Student: How does an antibody grip a surface where acidic loops lie beside strands of mostly polar side chains, all of which water already solvates well? The target is ferrous iron transport protein A from Bacillota.

Target sequence: MIPEEITMKSCIKRYATLDRDIHNGDGEGMGAGCRVQIISANNRGMTIQTEKCPCCHQFATISNVKRRDLTLIK

Starting antibody Fv: VH: QVQLLQGGAGLLKPSETLSLTCAVYGGLSGILSWSWIRQPPGKGLEWIGEINRSGGALYNPSLESRISISVDTSKNQVFLRVRFVTAADTAVYFCSGKVVKDGDDPSLRIWGQGTMVTVSS VL: DIVMTQSPLSLPVTPGEPASISCRSSQSLLNKFGLNLLVWYLQKPGQAPHLLIYLASKLHSGVPGRFSGSGSGTDFTLKISRVEVEDVGVYYCMQKLNRPYTFGQGTKLEIK

Modelled complex:
Amino acid sequence: MIPEEITMKSCIKRYATLDRDIHNGDGEGMGAGCRVQIISANNRGMTIQTEKCPCCHQFATISNVKRRDLTLIK
Amino acid sequence: QVQLLQGGAGLLKPSETLSLTCAVYGGLSGILSWSWIRQPPGKGLEWIGEINRSGGALYNPSLESRISISVDTSKNQVFLRVRFVTAADTAVYFCSGKVVKDGDDPSLRIWGQGTMVTVSS
Amino acid sequence: DIVMTQSPLSLPVTPGEPASISCRSSQSLLNKFGLNLLVWYLQKPGQAPHLLIYLASKLHSGVPGRFSGSGSGTDFTLKISRVEVEDVGVYYCMQKLNRPYTFGQGTKLEIK
């Protein structure tokens, strides 16, 4: 999870690992362990997208992602 | 309301490069990704490709060697180029955007009105 | 590519009567979350397509309740309980499980 002392704004453009399977309301999903980039943040949460998927060459964009769903990559 | 406005030249000769623009106007500027879709006259819809805010693009393999999609996030504009056009590229070209909405909402898709592109035979 | 097949391709109807459109996919559209990644669009004459139904069965905001979607896996159906004149146009199903996204051929609904 992203620690409370790190602001969500400071996470923008950073990479993270998804800690659990997640999908948006359109049914677009990303699996736990996916490497994702945080592309924006607001008071509802973060918006992430997949860094290019090696097996399907696709990306998904998911909004309203919470701190508990992500582990920042150093 | 958020709207997509399309621009670009509509009449081309074979072998020319098609260039189209898609710009976002209105209240929300939260488009996360853009898609291009085309429709030959009297025919069905074909997905061309998409691009995210980071500039990552995915293309329909049938067109991949001839197309490029780019984005200028400072202007909320997306561009489509199709090189070496033929009569088979004659179609209405639509841009479409994925917009974030409140709560656990479905992603909305908004569509431009389309640009008719004719490649002379 | 996932092939999407619609039937019928032409659907003349009388206003007030029901209509039903079938869409079949060459492979299952269920994802690992148990969601069917099938979308229905309507393209009214002279307009861009607009979203009717997503996730096979969920109505998009503002779509009249006479529209419904059903099905799972490879077989999907769009139903209109009572067709109105404003419903004329071409109906497309689209899969969004895998890129490239692919559409059915379209079903032209028109008034007899």

Tutor: It has to repay the cost of displacing that water with matched charges, hydrogen bonds and close packing. Every structure and outcome here is computed, not measured. Numbering runs sequentially along each chain, without an antibody scheme. Each trial alters the template, meaning the best design so far.

Student: Does heavy-chain S54I leave predicted affinity intact?

Tutor: It actually increases greatly, and this becomes the template. The serine in CDR-H2 hydrogen-bonds to target Q37 and Q49. Isoleucine packs against both and reaches T50 and E51. Heavy-chain N52, R53 and S107 gain hydrogen bonds, although light-chain K96 loses its salt bridge to target D26. Polar residues have nonpolar stems, and covering these probably pays better than the serine's bonds.

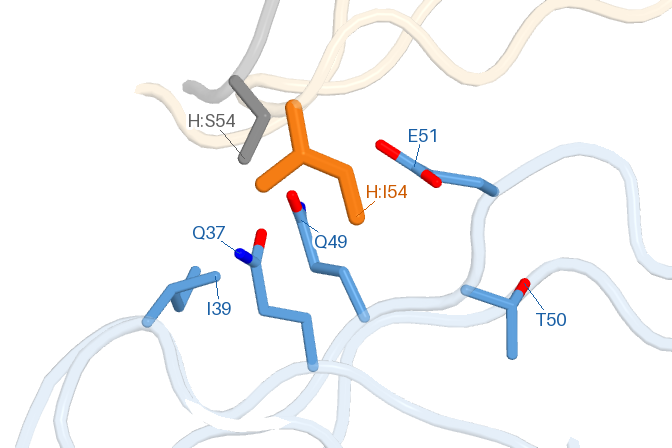
Heavy-chain S54I beside target Q37, Q49, T50 and E51, with the old side chain gray, the new one orange and the target blue. Dashes in these pictures mark polar contacts in a single prediction; the text follows the consensus of the predictions, so the two can differ.

Student: Judge light-chain L55F: does predicted binding drop?

Tutor: Yes, sharply. The leucine in CDR-L2 rests against target D26, while the phenylalanine variant has no reliable docking geometry. A rigid ring may be too bulky against this loop.

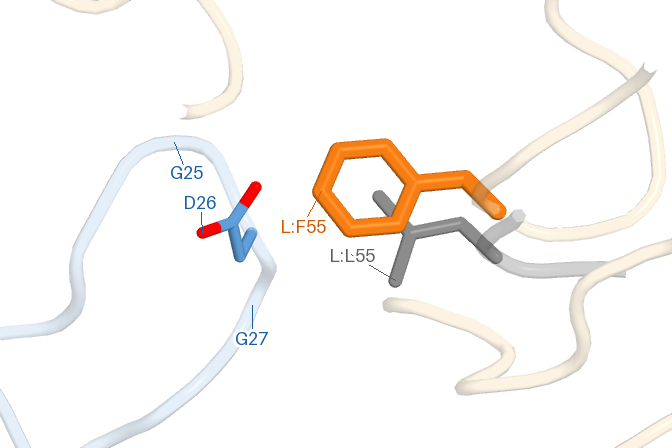
Light-chain L55F beside target G25, D26 and G27.

Student: Does heavy-chain I54T+K98L strengthen modelled binding?

Tutor: No, it gets much weaker, and the complex cannot be placed with confidence. Threonine shrinks the side chain covering target Q37 and Q49, and leucine removes the CDR-H3 charge paired with target E28. Either could be responsible.

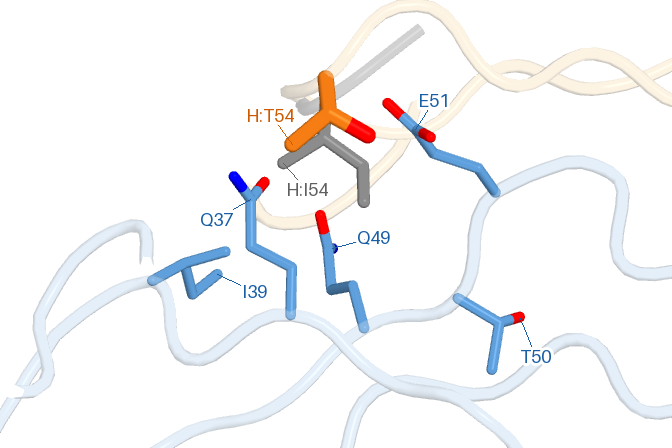
Heavy-chain I54T, laid onto the template's pose, near target Q37, Q49, T50 and E51.

Student: Does predicted affinity survive heavy-chain N52W?

Tutor: No, it falls steeply. The asparagine fits against target Q49 and F59 and hydrogen-bonds to the T50 backbone. Tryptophan yields no trustworthy pose, perhaps because it overfills that space.

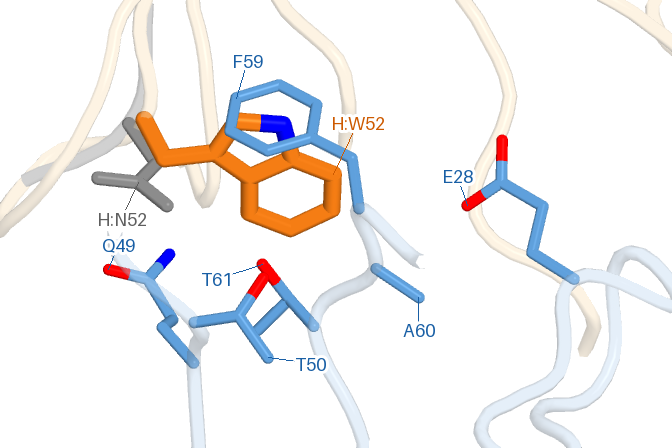
Heavy-chain N52W, laid onto the template's pose, near target Q49, T50 and F59.

Student: Take heavy-chain I54Q: does computed binding drop?

Tutor: Yes, a long way. Glutamine hydrogen-bonds to target Q37 and Q49, as serine does, but gives up isoleucine's packing, and the bond from heavy-chain R53 to target Q49 disappears. Exposed hydrogen bonds may merely replace bonds to water, which would explain why nonpolar cover does better.

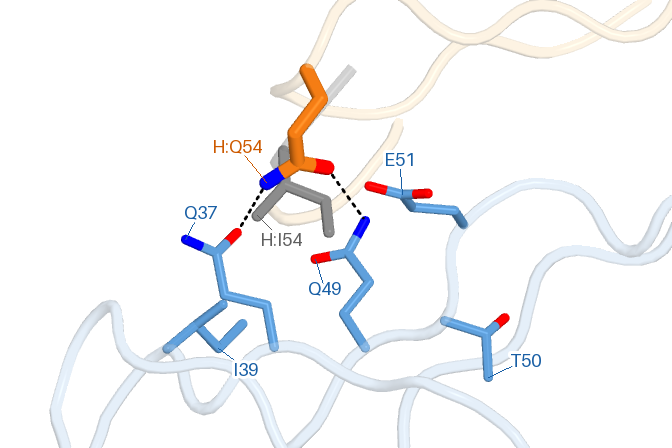
Heavy-chain I54Q beside target Q37, Q49, T50 and E51.

Student: Does heavy-chain G56E+K98R strengthen predicted binding?

Tutor: No, it gets far weaker. Glutamate replaces a CDR-H2 glycine that only grazes the target and forms a salt bridge with target K52. Arginine pairs with target D26 as well as E28. Yet heavy-chain L32 and N52 lose contacts with target Q49 and T50. The new charge pairs may come at the cost of the loops' fit, though this trial cannot separate the substitutions.

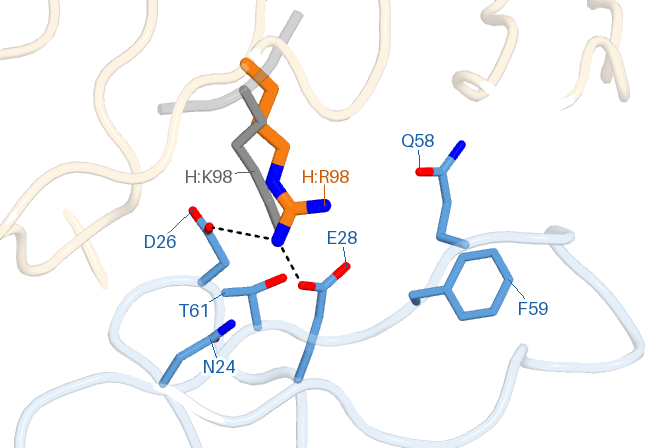
Heavy-chain K98R near target D26, E28 and T61.

Student: Does heavy-chain L58I+K98R leave modelled affinity intact?

Tutor: It actually increases, and both substitutions enter the template. Isoleucine in CDR-H2 packs on target F59, as leucine does. Arginine trades the salt bridge with target E28 for one with D26 and hydrogen-bonds to the T61 backbone. A few other heavy-chain contacts vanish, so the contacts alone don't explain the gain.

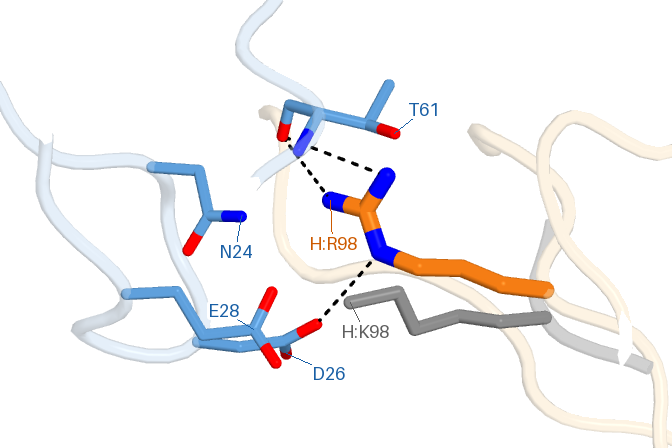
Heavy-chain K98R among target N24, D26, E28 and T61.

Student: Judge light-chain Y54V+R99N: does predicted binding drop?

Tutor: No, it holds steady, and the template stays. The framework tyrosine only brushes target G25 and D26, while the CDR-L3 arginine packs on F59 and bonds to its backbone. Neither replacement keeps a lasting contact, so both positions seem to contribute little.

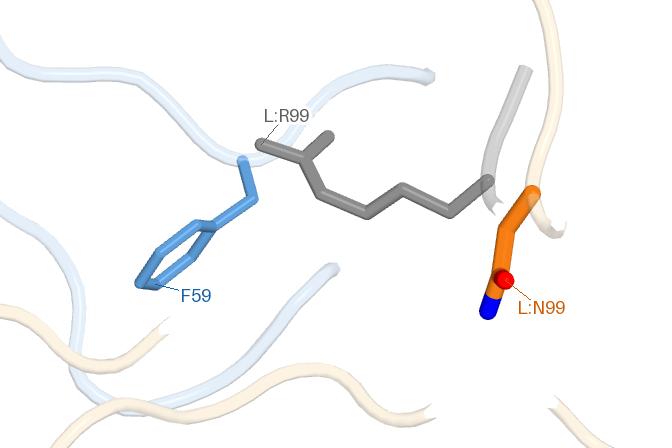
Light-chain R99N beside target F59.

Student: Does light-chain R99W strengthen computed binding?

Tutor: No, it stays about the same, so arginine remains. Tryptophan leaves target F59 to pack on K52 and H57, bonding to the H57 backbone. This position appears to accept quite different side chains.

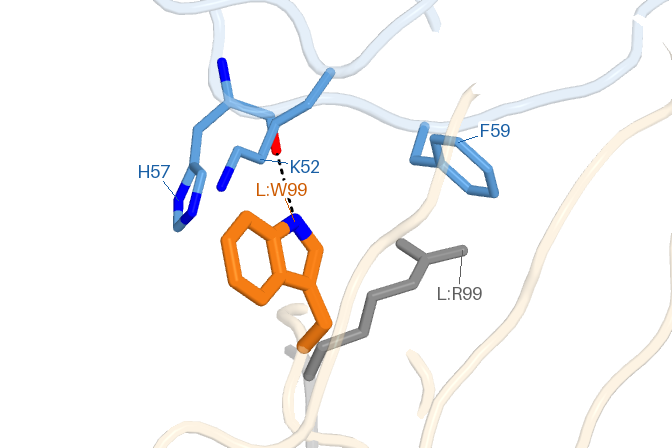
Light-chain R99W among target K52, H57 and F59.

Student: Does the reversion heavy-chain R98K leave predicted affinity intact?

Tutor: Yes, it is essentially unchanged, and the template keeps arginine. Lysine loses the bond to the target T61 backbone but pairs with both D26 and E28. Either positive residue seems to serve. That points to heavy-chain L58I as the source of the earlier gain, and less directly to heavy-chain G56E as the source of the loss before it.

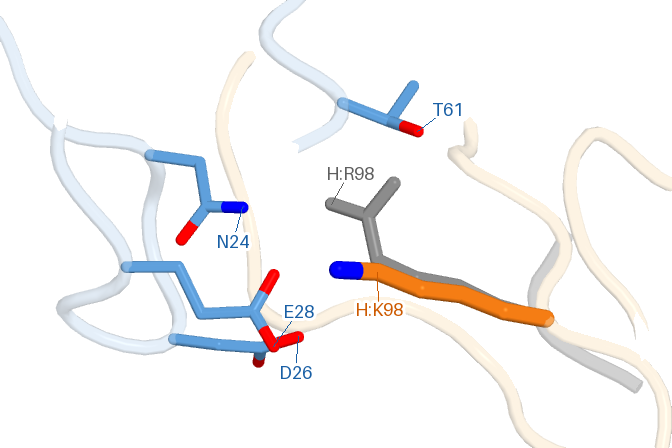
Heavy-chain R98K among target N24, D26, E28 and T61.

Student: With light-chain L35T, does modelled binding drop?

Tutor: Yes, heavily. The CDR-L1 leucine lies against target H23, and with threonine no dependable pose emerges. A shorter, more polar side chain probably cannot cover the histidine ring.

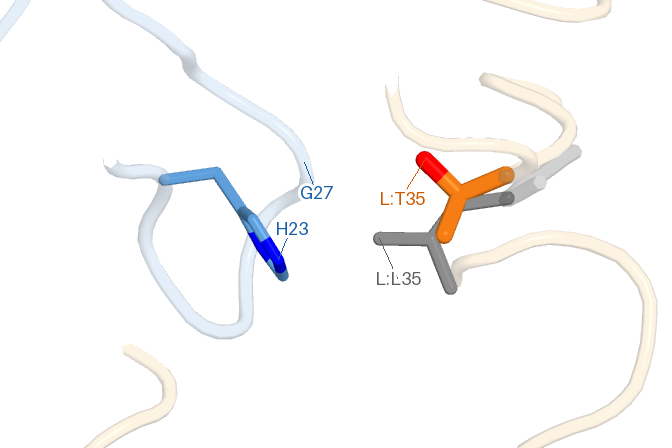
Light-chain L35T beside target H23 and G27.

Student: Does returning to serine with heavy-chain I54S strengthen predicted binding?

Tutor: No, it gets much weaker. Packing on target Q37, Q49 and T50 gives way to a hydrogen bond with Q49, and heavy-chain L32, E50 and N52 also lose contacts. The isoleucine seems to help seat its neighbours.

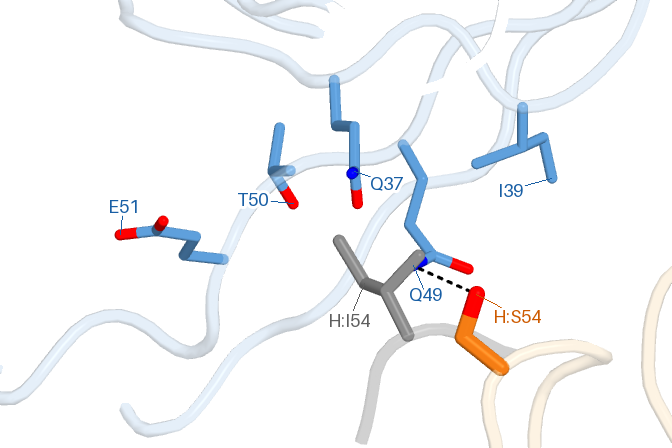
Heavy-chain I54S beside target Q37, Q49 and T50.

Student: Does heavy-chain G56S+light-chain F33N preserve computed affinity?

Tutor: No, it drops greatly, leaving the pose uncertain. The CDR-L1 phenylalanine spans target D21, I22, H23 and G29, an area asparagine is unlikely to cover. Serine also adds a side chain where glycine skims target T50, E51 and F59. The blame cannot be divided.

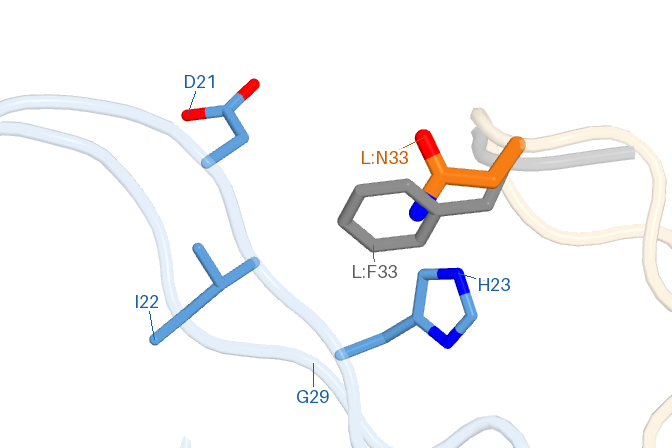
Light-chain F33N, laid onto the template's pose, near target D21, I22, H23 and G29.

Student: Judge heavy-chain L32R+light-chain F33Y: does predicted binding drop?

Tutor: Yes, severely, with no convincing pose. The CDR-H1 leucine packs on target T61, and its backbone bonds to Q49. Arginine brings a long, charged group there, while tyrosine adds a hydroxyl to the ring against target H23. Either might be hard to bury.

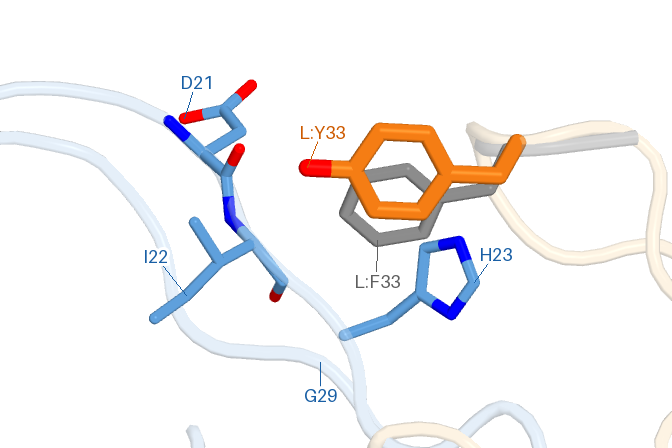
Light-chain F33Y, laid onto the template's pose, near target D21, I22, H23 and G29.

Student: Does heavy-chain G103L+light-chain Y54G strengthen modelled binding?

Tutor: No, it gets weaker. The CDR-H3 glycine has only slight contact with target R44 and N64, and leucine packs on S63 instead. Removing the tyrosine ends its faint contact with target G25 and D26. The contacts don't account for the decline, though both substitutions could alter backbone flexibility.

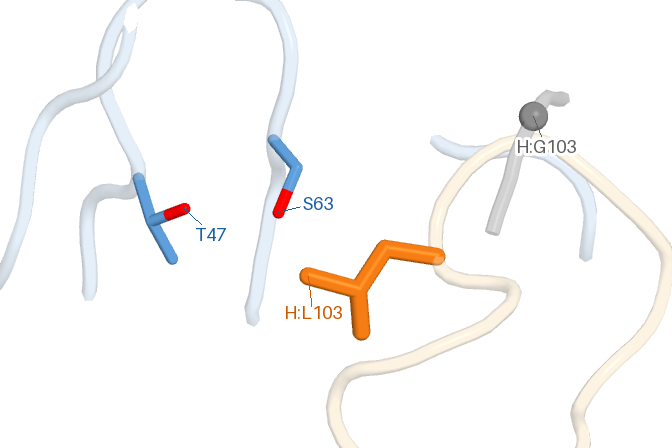
Heavy-chain G103L near target T47 and S63, with the old binder laid onto the new pose.

Student: Does heavy-chain D105E+P106L leave predicted affinity intact?

Tutor: No, it falls far, and the binding geometry becomes unreliable. Both original CDR-H3 residues sit just within reach of target D26, so lost contacts explain little. Proline may hold the loop in shape, or the longer acid may approach D26 too closely.

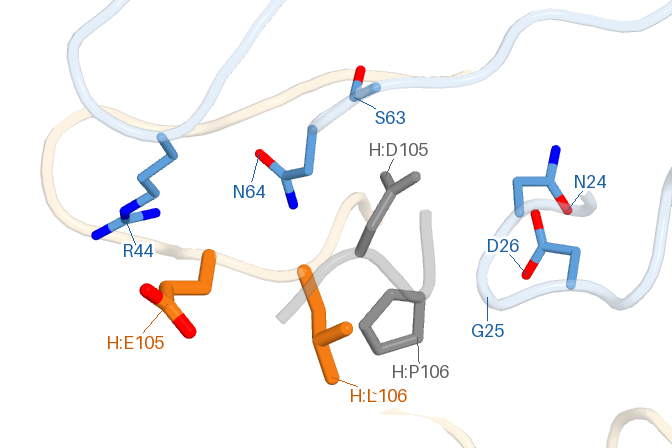
Heavy-chain D105E+P106L, laid onto the template's pose, near target N24, G25 and D26.

Student: Consider heavy-chain S107R+light-chain L37Y: does computed binding drop?

Tutor: Yes, by a wide margin, without a credible pose. The serine hydrogen-bonds to target D26 through its side chain and backbone, and the leucine packs on G27. Both replacements are larger, so crowding is plausible despite arginine's complementary charge, but neither is tested alone.

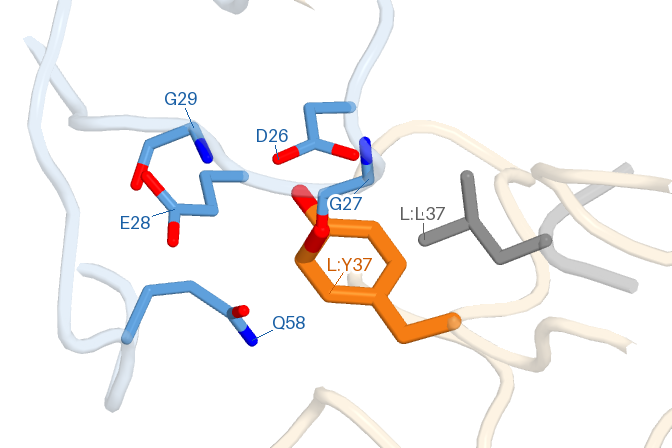
Light-chain L37Y near target D26, G27, E28 and G29.

Student: Which design is best overall?

Tutor: The one carrying heavy-chain S54I+L58I+K98R. It is predicted to bind far better than the start, with moderate confidence in its interface.

Final sequence: VH: QVQLLQGGAGLLKPSETLSLTCAVYGGLSGILSWSWIRQPPGKGLEWIGEINRIGGAIYNPSLESRISISVDTSKNQVFLRVRFVTAADTAVYFCSGRVVKDGDDPSLRIWGQGTMVTVSS VL: DIVMTQSPLSLPVTPGEPASISCRSSQSLLNKFGLNLLVWYLQKPGQAPHLLIYLASKLHSGVPGRFSGSGSGTDFTLKISRVEVEDVGVYYCMQKLNRPYTFGQGTKLEIK

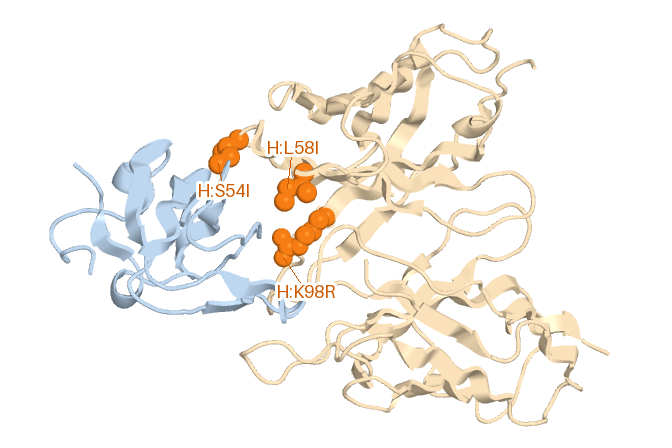
The final complex, with the target pale blue, the binder pale orange and side chains differing from the start as orange spheres.

Student: What does this target want from a binder?

Tutor: The predictions favor nonpolar cover on its strands and positive charge by its acidic loop. On the heavy chain, that means isoleucine at 54 over target Q37 and Q49, a compact asparagine at 52, probably isoleucine at 58 against target F59, and lysine or arginine at 98 near target D26 and E28.

On the light chain, they favor leucine at 35 against target H23 and at 55 against target D26, while position 99 is permissive. Light-chain F33 and L37 and heavy-chain L32, G56, P106 and S107 look worth keeping, though the evidence comes only from paired substitutions.

They argue against polar residues at heavy-chain 54 or light-chain 35, large rings at heavy-chain 52 or light-chain 55, and added salt bridges that come with a loss of close packing.